Scientist: The target is an HNH endonuclease family protein from Dietzia: MDRSAAGCEVSTGILVDPYTGRLVDAGVTGVRGIHVDHIYPLAAAWDLGAWRWRPERRAAFANDVDRNLLAVIGSVNSAKGDATPEDWMPPDVARHCFYAARYLTAAIAYGLPVTNADHQVLAKAVSRCPVGD

The starting binder is a nanobody: QVQLQESGGGSVQAGGSLTLSCAASGYTFSLSHMGWFRQAPGKENEGVAAISRGGDITTYADSVKGRFTISRDNAKDTVYLRMNSLKPEDTAIYYCASIIIDSGGSDYSEYWGQGTQVTVSS

Folding the sequences together gives this model.
């Protein structure tokens, strides 16, 4: 099964929320109900090393649709805020493998660190990933 | 209008100390993440130090670790850079910068000060 960066299925205003698996009709809930989340949070990135980058690289990170951006339910995004995996994981455990893979991919692509506490949470989540799927 | 104003620059002999200040206005300072940057003539801008919005996380360039200390006072809307054991290679224009992230984490803005000159003579 293809779990590409666009694993969130959006068709004719319908979003499958990547953190909960719930269907959301954007035509009913309105655009204010759908947020754009930075998987690796911008605030964490700044604090952990992105402050050293040239402004152009920070802008590329902030706008990297393929690696670090998701359309999500606004209430779920607000609950996450700027939290790293130590402090927040998707509410649906079935989404933990996906989230951990995306978080680690973004971190690797941009050379951003993962703290020991975050790594422990992410490693547990990756252990839930299907083998050979 | 977001404004950042650096002060405290000047000339000092090698081994001396200076403290830079950056006064912020026009936004909720306690929500911003701050950094100090410097640019020497003919060189690229480089990061010197950064501090989280709560002040609990600080990071430094390797070239200044142990000599420079970043701090902030959220009651005074000011970030500081205390520079000890200054070397001629610390000569540069020093800028403070702020990133402000909206409540949803989806957008951010970067703001920069005008810069203050630090000159370290041997």

Where do they meet?

Colleague: Mostly on target helices carrying L42, A43, W46, D47, W51 and R58, along with strand residues around H38. Numbering is sequential along each chain, not an antibody scheme. All structures and binding changes here are computational predictions, not observations.

Scientist: Each mutant alters the best binder so far, the template. What about Y to F at position 108?

Colleague: In CDR3, Y108 rests on target L42 and A62 and hydrogen-bonds to the A59 backbone. The swap is predicted to weaken binding. No reliable pose emerges, but the missing hydroxyl probably matters.

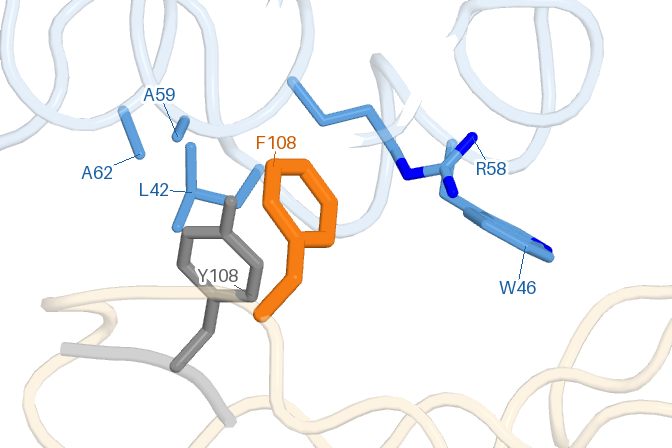
Y to F at position 108 near target L42, A59 and A62, with the old side chain gray, the new orange and target residues blue. In every panel, a dashed line is a polar contact in that particular model; the description keeps to bonds found in a majority of the models.

Scientist: S to A at position 52?

Colleague: This CDR2 serine grazes target D47. Alanine is inferior by the score. Its placement is uncertain, and so faint a contact explains little.

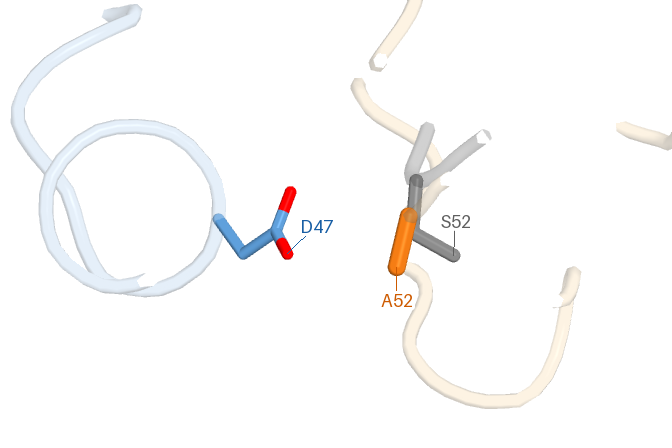
S to A at position 52, beside target D47.

Scientist: G to L at position 35, with G to S at position 104?

Colleague: G35 in CDR1 brushes target W46, and the G104 backbone in CDR3 hydrogen-bonds to target N77. Predicted binding weakens. There is no dependable pose, and neither swap can be blamed alone.

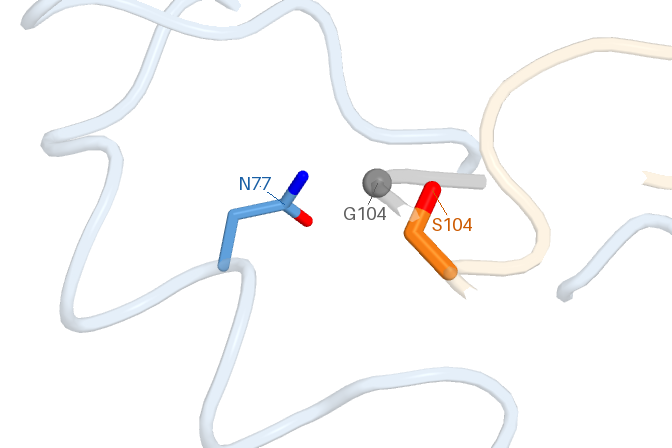
G to S at position 104, beside target N77.

Scientist: S to I at position 52, plus R to K at position 53?

Colleague: S52 lightly touches target D47, while R53 forms a salt bridge with target D82. The pair is inferior by the score. Lysine keeps the charge, but without a settled pose the cause stays open.

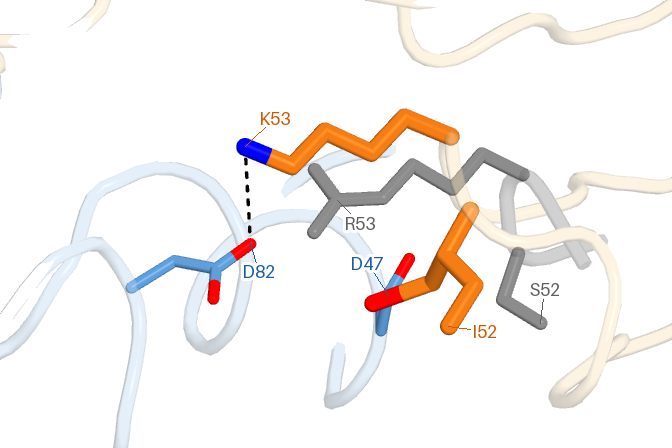
S to I at position 52 and R to K at position 53, with target D47 and D82.

Scientist: Y to D at position 108?

Colleague: That replaces the ring against target L42 and A62, and the hydroxyl reaching A59. It is predicted to weaken binding. The geometry is unresolved, though a short, charged side chain probably suits this nonpolar patch poorly.

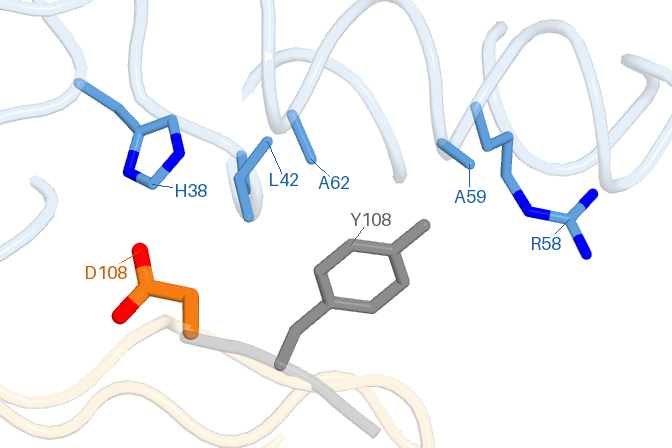
Y to D at position 108, near target L42, A59 and A62.

Scientist: I to W at position 101, with Y to I at position 108?

Colleague: Both CDR3 residues touch target L42, with I101 also on target A43 and Y108 on target A62 and A59. This mutant is inferior by the score. It cannot be placed reliably; crowding or the lost tyrosine could be responsible.

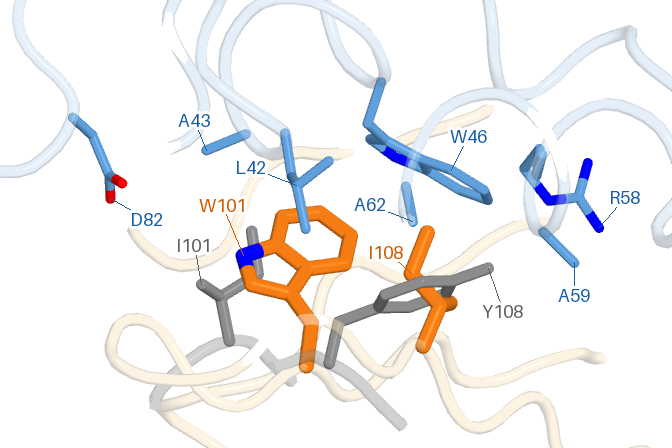
I to W at position 101 and Y to I at position 108, near target L42, A43 and A62.

Scientist: I to Y at position 99?

Colleague: I99, in CDR3, lies against target W46. Tyrosine is predicted to strengthen binding, and this mutant becomes the template. The partner remains W46, whose broad ring plausibly fits an aromatic neighbor better.

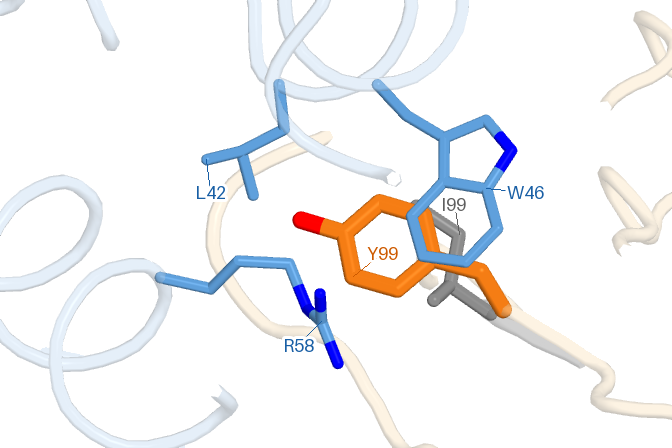
I to Y at position 99, with target L42, W46 and R58.

Scientist: Y to M at position 99?

Colleague: Y99 sits on target W46. Methionine is inferior by the score, so tyrosine stays. M99 touches target L42 and W46, and binder E110 gains packing against target R58, but a flexible chain apparently cannot replace the ring.

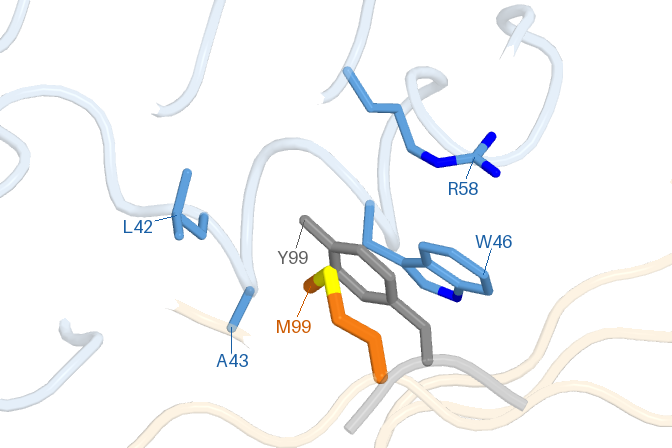
Y to M at position 99, near target L42, W46 and R58.

Scientist: D to W at position 107?

Colleague: D107, in CDR3, touches target S4 and hydrogen-bonds to its backbone. The swap is predicted to weaken binding greatly. No trustworthy pose results; a bulky ring may fit badly where a small polar group sat.

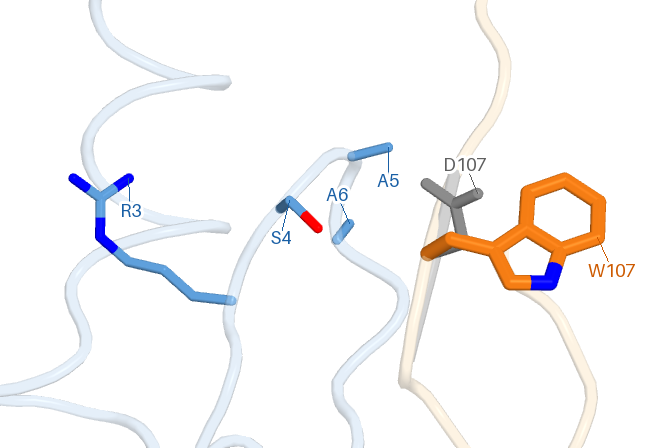
D to W at position 107, beside target R3, S4 and A5.

Scientist: H to R at position 33, with I to V at position 100?

Colleague: H33, in CDR1, contacts target A43 and W46 and hydrogen-bonds to D47; I100, in CDR3, has no steady partner. The mutant is superior by the score, and both swaps carry forward. R33 packs against those same residues and forms a salt bridge with D47, while V100 stays unengaged. Binder S106 gains a hydrogen bond to the target V36 backbone, though binder R53 loses its bridge to target D82 and binder I57 leaves target D47. The new charge pair is a plausible cause, but neither swap is isolated.

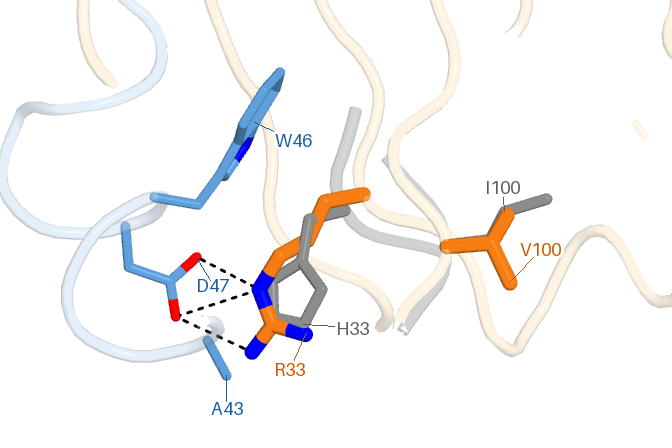
H to R at position 33 and I to V at position 100, with target A43, W46 and D47.

Scientist: Y to W at position 108?

Colleague: Y108 still meets target L42, A62 and the A59 backbone. Tryptophan is far inferior by the score. It lies on target L42 and R58 without the A59 hydrogen bond, and binder G104 and S106 lose their bonds to target N77 and V36. The larger ring seems to displace the loop.

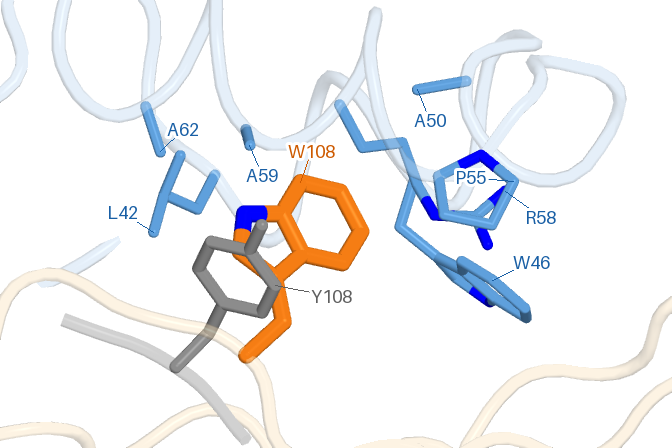
Y to W at position 108, among target L42, R58, A59 and A62.

Scientist: A to L at position 50, with D to L at position 107?

Colleague: A50, in CDR2, sits against target W51, and D107 now only skims target M1 and L42. Predicted binding weakens sharply. The pose is uncertain; crowding at W51 or losing the aspartate could contribute.

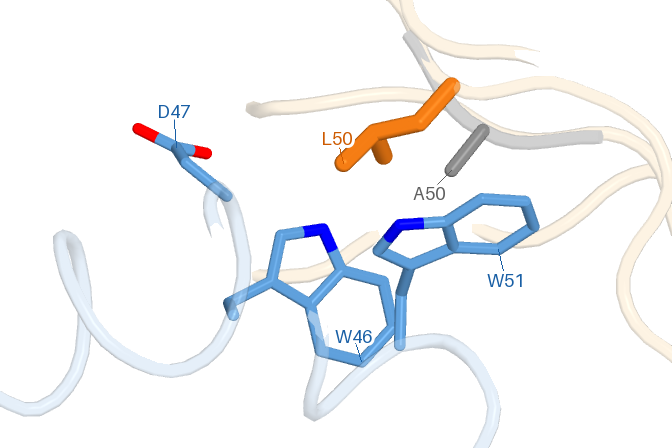
A to L at position 50, near target W46, D47 and W51.

Scientist: Y to V at position 99?

Colleague: This removes the ring against target W46. By the score, it is far inferior. Valine still touches W46, but binder S106 and Y108 lose their hydrogen bonds to the target backbone, suggesting that tyrosine also helps position CDR3.

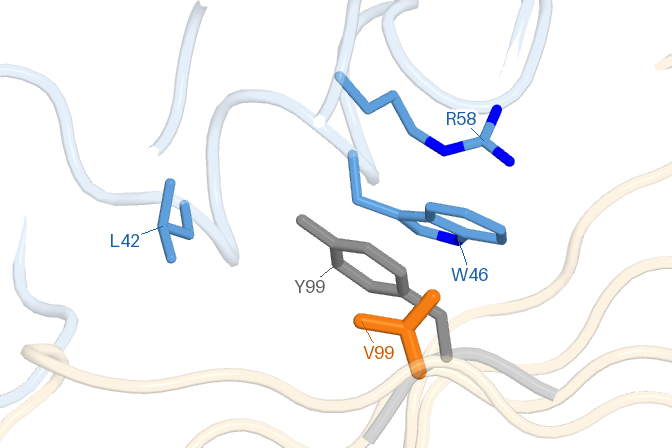
Y to V at position 99, with target L42, W46 and R58.

Scientist: R to N at position 53?

Colleague: In this template, R53 hardly reaches target D82. The swap is predicted to strengthen binding and is kept. N53 has no steady target contact, but binder I57 returns to target D47, so the benefit may be indirect.

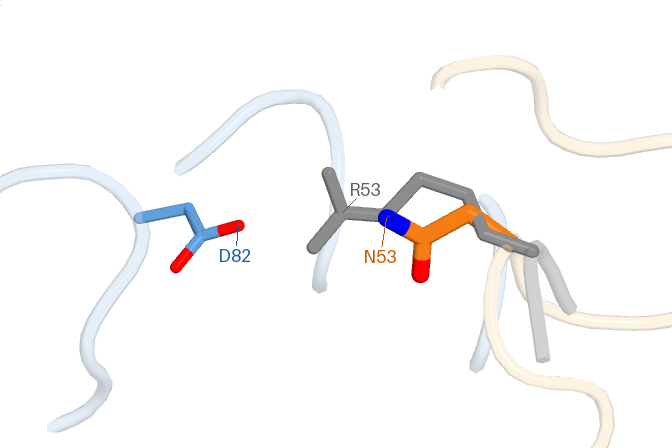
R to N at position 53, with target D82.

Scientist: T to Y at position 59, plus Y to N at position 99?

Colleague: T59, in CDR2, rests on target W51, and Y99 on target W46. The mutant is far inferior by the score and has no reliable pose. Losing the ring at 99 fits the earlier pattern, although added bulk at 59 may also hurt.

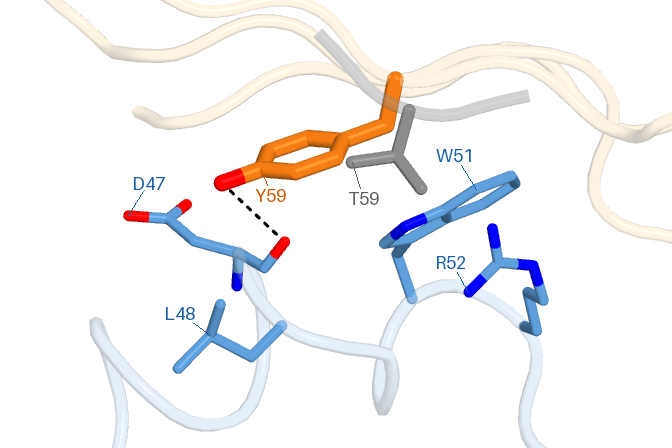
T to Y at position 59, near target W51 and R52.

Scientist: G to R at position 104?

Colleague: G104 now just grazes target N77. Arginine is superior by the score and joins the template. It lies against target H35, and its backbone hydrogen-bonds to N77. Those contacts apparently outweigh the nearby like charge of target R32.

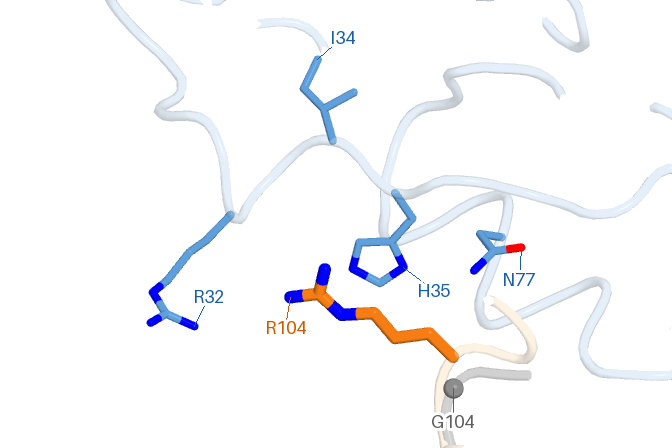
G to R at position 104, among target R32, H35 and N77.

Scientist: R to Y at position 33?

Colleague: R33 contacts target A43, W46 and D47, forming a salt bridge with the aspartate. Tyrosine is predicted to weaken binding greatly. It keeps the packing but loses the bridge, while binder R104 loses its bond to target N77 and binder S106 lets go of target V36. Positive charge here probably matters.

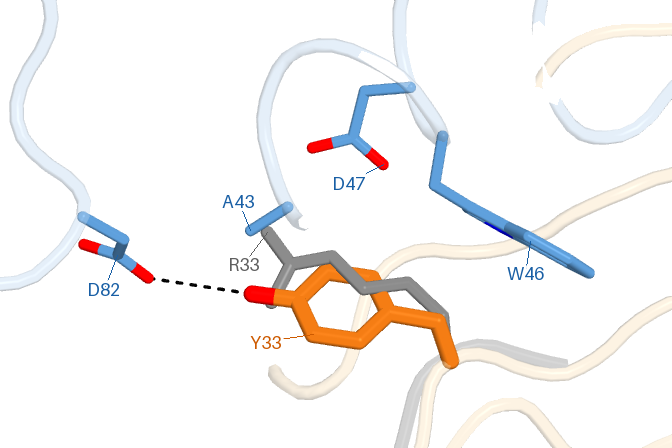
R to Y at position 33, with target A43, W46 and D47.

Scientist: Which design is best overall?

Colleague: The template carrying R33, N53, Y99, V100 and R104. It is far superior to the start by the score, with a confidently predicted interface: QVQLQESGGGSVQAGGSLTLSCAASGYTFSLSRMGWFRQAPGKENEGVAAISNGGDITTYADSVKGRFTISRDNAKDTVYLRMNSLKPEDTAIYYCASYVIDSRGSDYSEYWGQGTQVTVSS

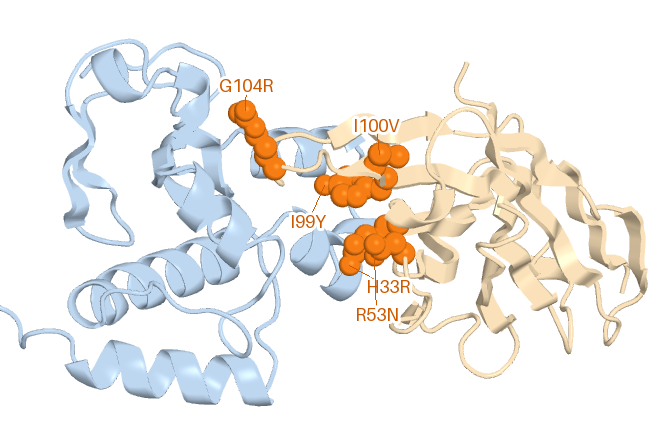
The final complex, with the target pale blue, the binder pale orange and side chains that differ from the start as orange spheres.

Scientist: So what does this target want from a binder?

Colleague: The predictions favor arginine at 33 against target D47, tyrosine at 99 on target W46, and tyrosine at 108, whose ring covers target L42 and A62 while its hydroxyl reaches A59. They also favor arginine at 104 against target H35, and asparagine over a loosely engaged arginine at 53.

Around these, binder F37, A50 and T59 meet target W51, and binder I101 covers target L42 and A43. Binder Y60, G105 and S106 hydrogen-bond to target R52, H38 and V36 respectively, and binder E110 pairs with target R58.

The predictions disfavor replacing Y108, even with another aromatic, as well as smaller side chains at 99, tyrosine at 33, alanine at 52 and tryptophan at 107. Extra bulk at 35, 50, 59 or 101 is suspect too, though it appears only in paired swaps.